The target is polyhydroxyalkanoic acid synthase from Corallincola.

Target sequence: MAAILLVRAHDLGHDKVRELSEKVADKLAEKYGIEWQWQEELLIFTHDGGADGHLRPTEHQLEISIKLGFMLSLFKDSIETSINEQLDRLLS

Starting antibody Fv, numbered sequentially along each chain: VH: QVQLVESGGGLIQPGGSLRLSCAVSGFTISTSLLTWVRQAPGKGLEWVSVILFSFPPQYADSVVGRFTISRDNSKNTLYLQMNSLRAEDTAVYYCASMVFDEEEEKVNDYWGQGTLVTVSS VL: DIQMTQSPSTLSASVGDRVTITCRASQSIFTSLAWYQQKPGKAPKLLIYDASTLQSGVPSRFSGSGSGTEFTLTISSLQPDDFATYYCQQINIFGSSTFGQGTKVDIK

All structures and binding effects here are predicted by computation, and none has been measured in a lab.

## Mutant 1: CDR-H2, L1 and L3

Heavy-chain S54→N with light-chain F30→I and F94→S gives a large predicted loss. The antibody shifts to another pose, where N54 hydrogen-bonds to the backbone of target K31 in place of the serine's bonds to H47 and D48. Light-chain I30 loses the ring's contacts with target D77, S78 and T81, while S94 trades packing against Y32 and I79 for a hydrogen bond to D77. Any of these could contribute, and the starting design remains the current lead.

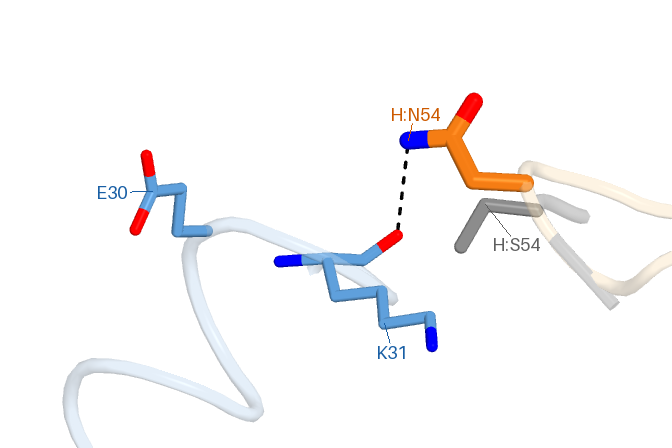
Heavy-chain S54→N with the old binder laid onto the new pose, showing the old side chain in gray, the new in orange, and target E30 and K31 in blue. Here and below, any dashes link polar atoms that lie close in one sampled model; the text follows the consensus of the predictions, so the two can differ.

## Mutant 2: CDR-H2 and L3

Combining heavy-chain F53→P with light-chain N92→L and F94→E ranks far worse, and no reliable pose emerges. In the current lead, F53 rests on target D48 and G49, N92 grazes F75, and F94 lies against Y32 and I79. Proline may distort the loop, and glutamate probably suits that hydrophobic patch poorly.

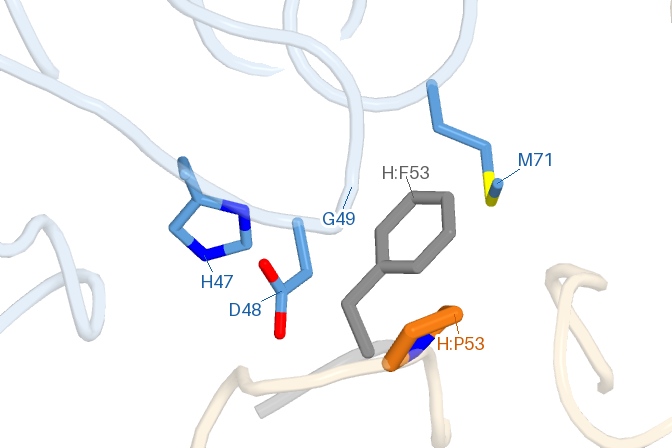
Heavy-chain F53→P beside target H47, D48, G49 and M71.

## Mutant 3: light-chain 91

Light-chain I91→Y is predicted to impair binding. The isoleucine sits against target F75, whereas the tyrosine, in an altered pose, meets F70, M71 and L74 and makes a backbone hydrogen bond with S73. The ring is probably too large for the original site, so its new contacts come at the expense of the old fit.

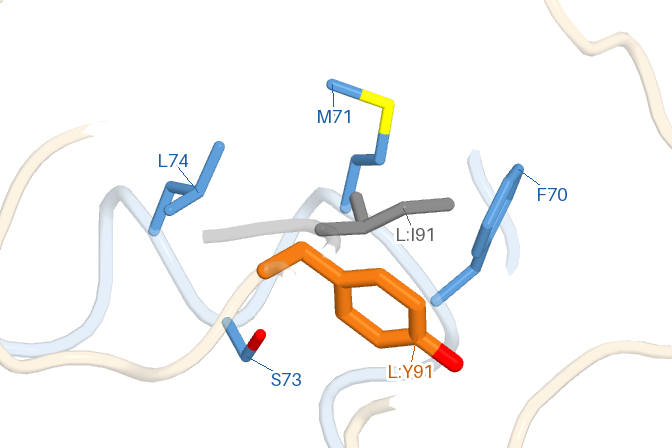
Light-chain I91→Y near target F70, M71, S73 and L74, with the old binder laid onto the new pose.

## Mutant 4: CDR-H3 and L2

Heavy-chain F100→V and K106→S with light-chain Q55→L bring a predicted gain, and this becomes the current lead. V100 keeps the contacts with target F70 and M71, S106 just brushes F70, and light-chain 55 has no stable contact before or after. Heavy-chain L52 now reaches target M71, and heavy-chain E102 lies against F70 and hydrogen-bonds to its backbone. The smaller valine may let its neighbours settle closer, though the edits are not tested separately.

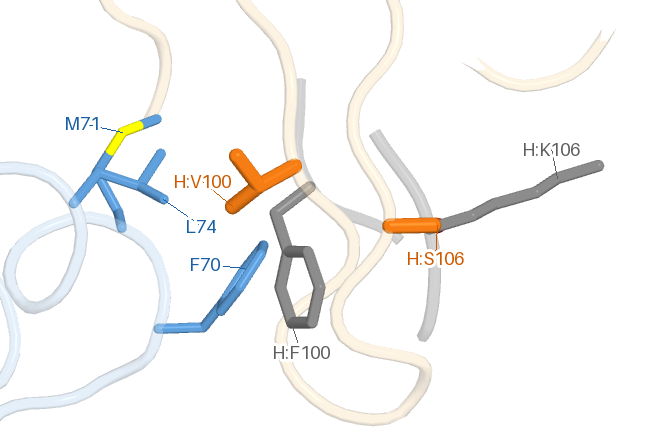
Heavy-chain F100→V and K106→S with target F70, M71 and L74.

## Mutant 5: heavy-chain 52 and 53

Heavy-chain L52→F with F53→T ranks better, so both edits join the current lead. F52 keeps target M71 and adds G49, while T53 holds D48 and G49 but gives up the old ring's reach to M71 and L72. Heavy-chain M98 gains target M71, light-chain F94 gains F75, and light-chain F30 loses T81. The aromatic ring effectively moves one position, where it may fit better between G49 and M71.

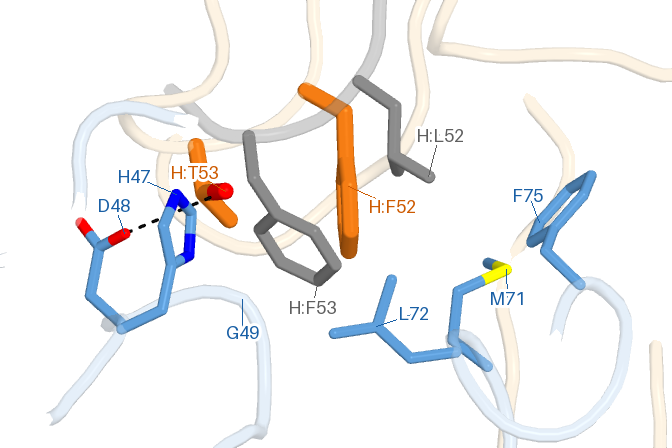
Heavy-chain L52→F and F53→T among target H47, D48, G49, M71, L72 and F75.

## Mutant 6: CDR-H1 and L3

Heavy-chain L33→Y with light-chain I93→W is predicted to be very damaging. Y33 still touches target M71, and W93 keeps F75 and adds M71. Light-chain S32 also gains target F75, but heavy-chain V107 loses F70 and light-chain F30 loses S78. Two bulky rings converging on M71 may wedge other parts of the interface apart.

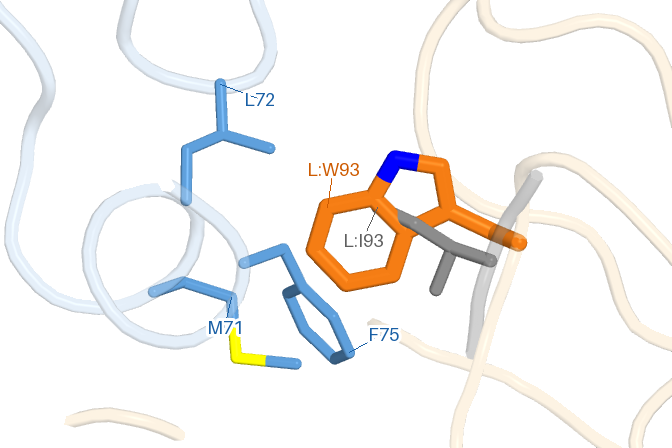
Light-chain I93→W beside target M71, L72 and F75.

## Mutant 7: heavy-chain 54 and 106

Heavy-chain S54→Y and S106→G together rank far worse. The tyrosine lies against target H47 and D48 without the serine's hydrogen bonds, and its neighbours F52 and T53 lose target G49 and D48, respectively. Position 106 only skims target F70 either way, which makes the tyrosine the likelier cause.

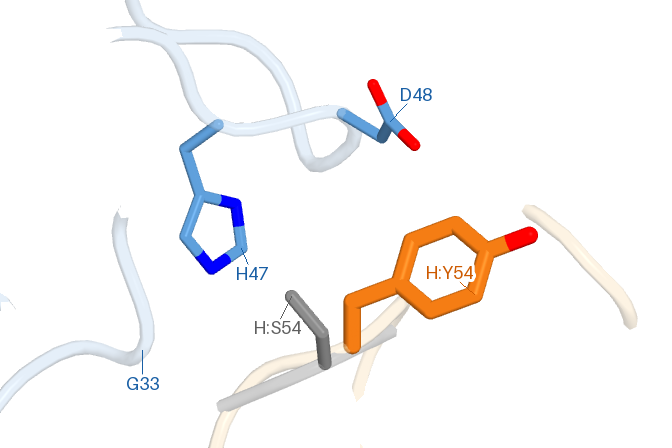
Heavy-chain S54→Y with target G33, H47 and D48.

## Mutant 8: light-chain 30, 92 and 94

With light-chain F30→I, N92→Q and F94→R, the predicted loss is large and the antibody cannot be placed with confidence. In the current lead, F30 covers target D77 and S78, N92 grazes F75, and F94 nestles among Y32, F75 and I79. A charged arginine in that nonpolar cluster is a plausible problem, although the other edits may share the blame.

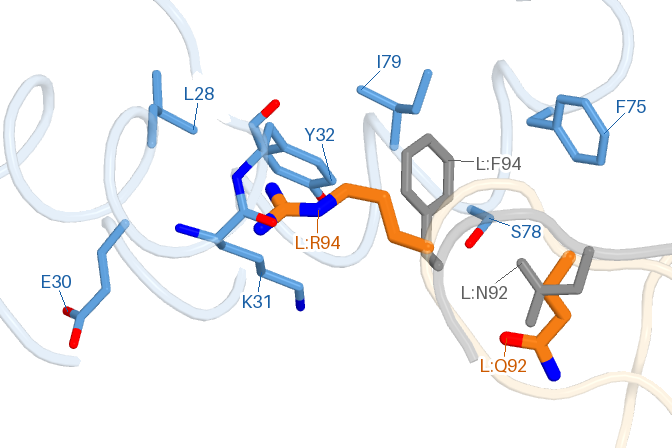
Light-chain F94→R and N92→Q laid onto the earlier design's pose, near target K31, Y32, F75, S78 and I79.

## Mutant 9: CDR-H2, H3 and L3

Heavy-chain T53→G and S106→E with light-chain N92→D are predicted to impair binding severely. There is no dependable pose to inspect. Glycine removes the side chain that meets target D48 and G49, and the other edits put negative charges near target F70 and F75, where shedding water could be costly.

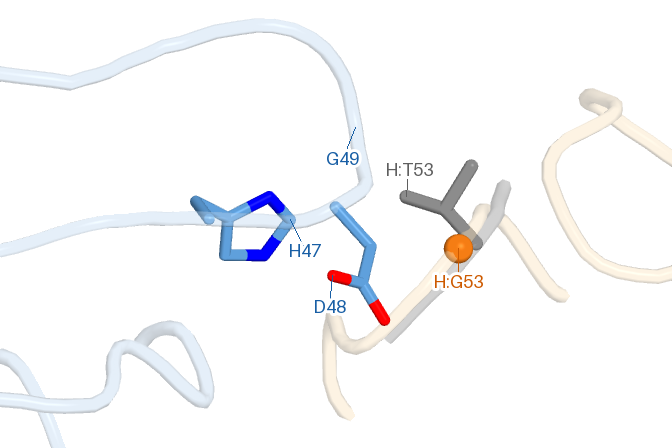
Heavy-chain T53→G next to target H47, D48 and G49.

## Mutant 10: heavy-chain 54

Heavy-chain S54→R on its own ranks far worse. Arginine forms a salt bridge with target D48, but the serine's hydrogen bonds to H47 and D48 disappear, including the backbone bond, and light-chain F30 loses target S78. Matching charges apparently cannot replace the close hydrogen bonding that a small residue allows here.

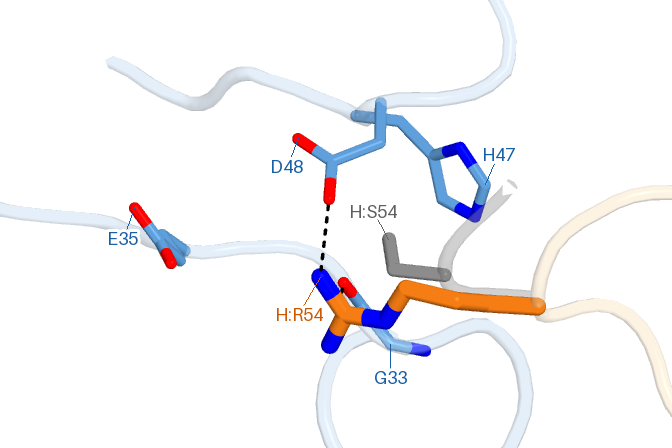
Heavy-chain S54→R with target G33, E35, H47 and D48.

## Mutant 11: heavy-chain 53

Heavy-chain T53→S is predicted to be tolerated, with essentially no change in rank. Serine keeps the contact with target D48 and drops the one with G49, suggesting that the threonine's methyl group adds little. The current lead keeps T53.

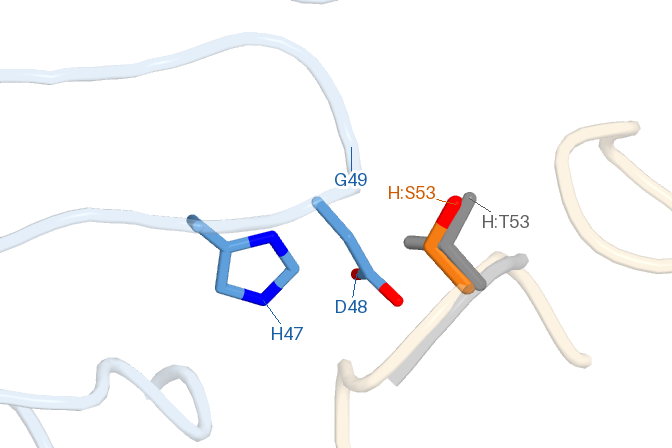
Heavy-chain T53→S beside target H47, D48 and G49.

## Mutant 12: light-chain 30

Light-chain F30→N ranks about the same and is not kept. Asparagine only grazes target D77 and S78, where the ring made fuller contact, and heavy-chain S54 loses its hydrogen bond to target H47. Neither interaction seems essential, so losing this ring is unlikely by itself to explain mutants 1 and 8.

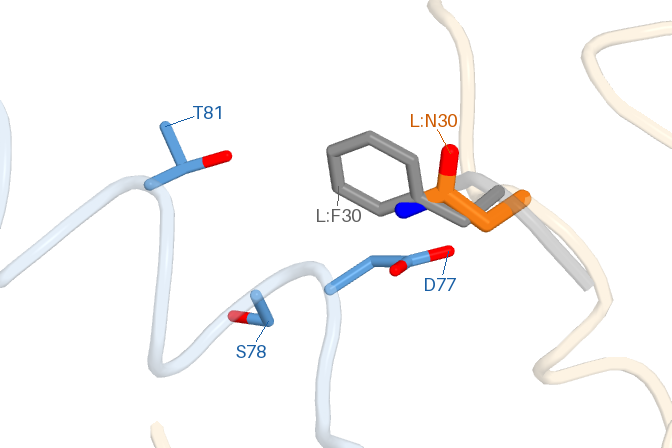
Light-chain F30→N near target D77, S78 and T81.

## Mutant 13: CDR-H3 and L3

Heavy-chain V100→F with light-chain N92→F and G95→P produces a large predicted loss. F100 touches target F70 but no longer M71, heavy-chain E102 loses its packing and backbone bond with F70, and heavy-chain S54 loses its bond to H47. Light-chain F92 gains target D77, S78 and T81, including a backbone hydrogen bond with S78. Position 95 has no stable contact, but proline could reshape its loop, and the ring at 100 may displace E102.

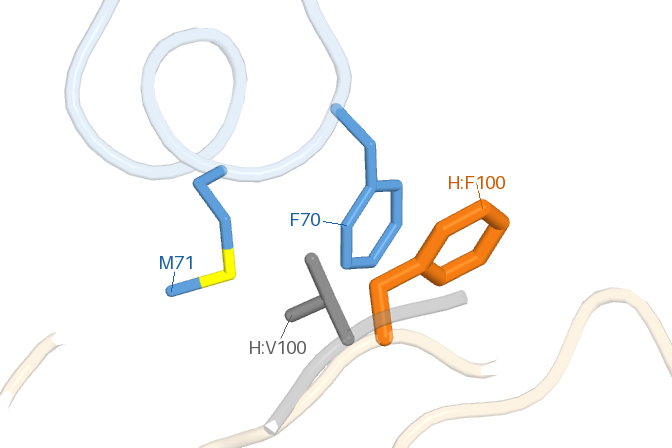
Heavy-chain V100→F with target F70 and M71.

## Mutant 14: CDR-H3, L1 and L3

The mutant carrying heavy-chain E102→K and light-chain S32→V and I91→L ranks worse. The glutamate lies against target G69 and F70 and hydrogen-bonds to the F70 and M71 backbone; lysine, which cannot accept such bonds, makes no lasting contact. V32 swaps a hydrogen bond to the target L74 backbone for contact with F75, which L91 now scarcely reaches. Light-chain F30 regains target T81, but each edit removes an interaction and could contribute.

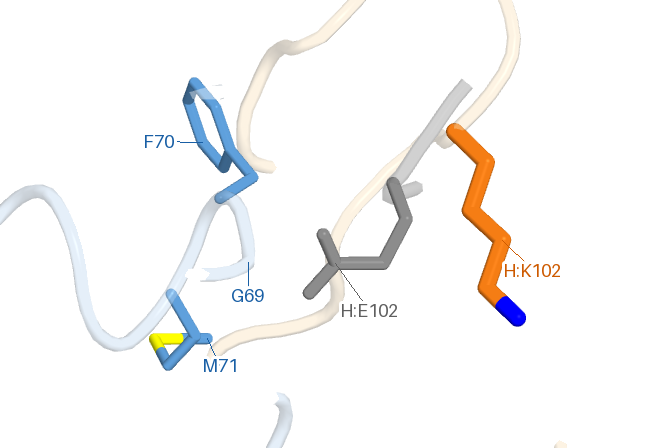
Heavy-chain E102→K beside target G69, F70 and M71.

## Mutant 15: light-chain 49

Light-chain Y49→H is predicted to be highly damaging and leaves the pose uncertain. This framework tyrosine leans on target L74, and a smaller, more polar histidine may cover the leucine poorly. That contact alone does not readily explain so large an effect.

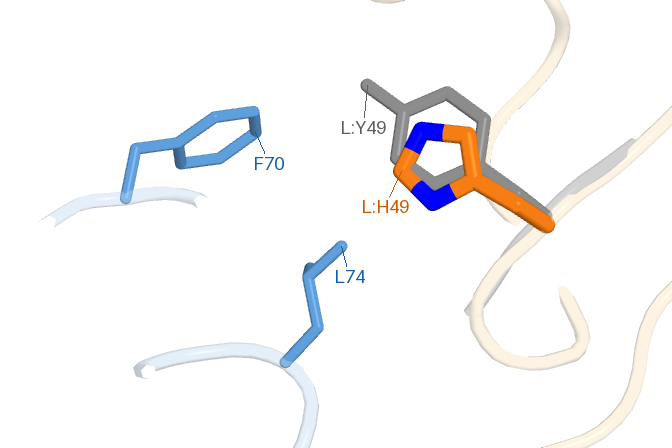
Light-chain Y49→H laid onto the earlier design's pose, with target F70 and L74.

## Mutant 16: light-chain 92

Light-chain N92→F alone is predicted to improve binding and enters the current lead. Where asparagine only brushed target F75, the ring lies against S78, probably covering more of that helix. Light-chain F30 gains target T81, S32 gains F75, and F94 shifts from F75 to S78, while heavy-chain S54 loses its bond to H47. The loss in mutant 13 therefore likely comes from its other edits or from the combination.

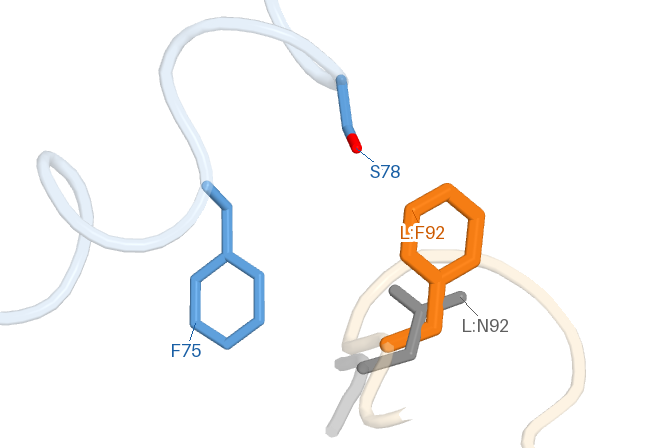
Light-chain N92→F near target F75 and S78.

## Mutant 17: heavy-chain 52 and 102

Heavy-chain F52→M with E102→I ranks far worse and yields no trustworthy pose. Methionine removes the ring spanning target G49 and M71, and isoleucine cannot reproduce the glutamate's hydrogen bonds to the F70 and M71 backbone. Either could be responsible.

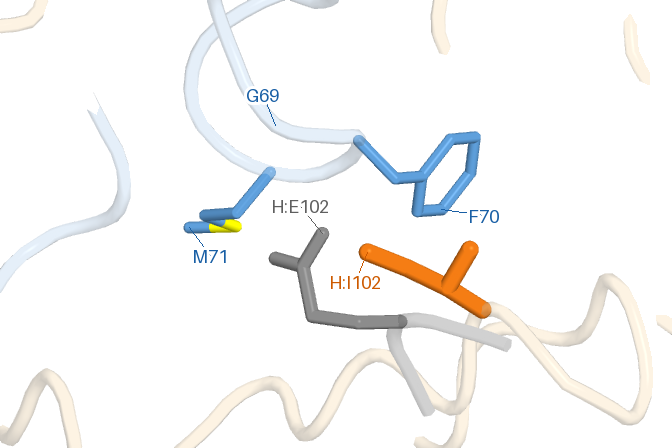
Heavy-chain E102→I laid onto the earlier design's pose, with target G69, F70 and M71.

## What the predictions favor

The best design overall is mutant 16: VH: QVQLVESGGGLIQPGGSLRLSCAVSGFTISTSLLTWVRQAPGKGLEWVSVIFTSFPPQYADSVVGRFTISRDNSKNTLYLQMNSLRAEDTAVYYCASMVVDEEEESVNDYWGQGTLVTVSS VL: DIQMTQSPSTLSASVGDRVTITCRASQSIFTSLAWYQQKPGKAPKLLIYDASTLLSGVPSRFSGSGSGTEFTLTISSLQPDDFATYYCQQIFIFGSSTFGQGTKVDIK

It carries heavy-chain L52→F, F53→T, F100→V and K106→S with light-chain Q55→L and N92→F. It ranks far better than the start, and its interface is predicted with confidence.

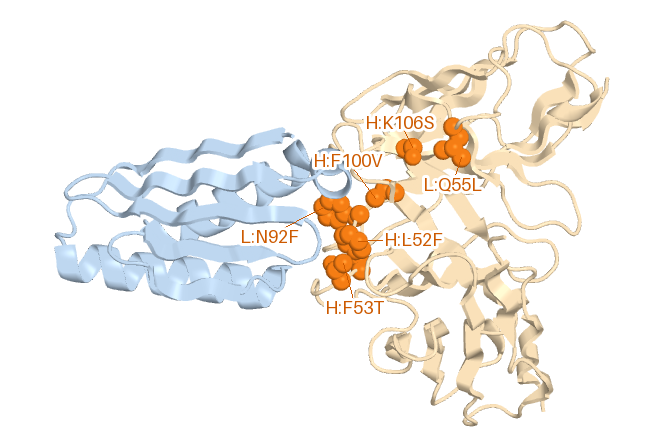
The final complex, with the target pale blue, the binder pale orange, and side chains that differ from the start as orange spheres.

The predictions favor closely fitted hydrophobic cover over target F70, M71, L74 and F75. Heavy-chain L33, F52, M98 and V100 surround M71, with V100 and V107 against F70. Light-chain Y49 covers L74, and I91 and I93 meet F75. Extra bulk here is disfavored: tyrosine at light-chain 91 ranks worse alone, as do combinations with large rings at heavy-chain 33 or 100 or light-chain 93.

Two polar anchors on the heavy chain appear worth keeping. S54 hydrogen-bonds to target D48, and every mutant that enlarges it ranks far worse, even with a salt bridge. E102 supplies an acceptor for the target F70 and M71 backbone, although it is only ever changed alongside other positions. At heavy-chain 53, either threonine or serine serves.

Along target Y32 and the helix from S78 to S82, the predictions favor phenylalanine at light-chain 92 and 94, with the direct evidence strongest for 92; light-chain 30 tolerates asparagine. They argue against histidine at light-chain 49 and, from combined edits only, against polar or charged residues at light-chain 94.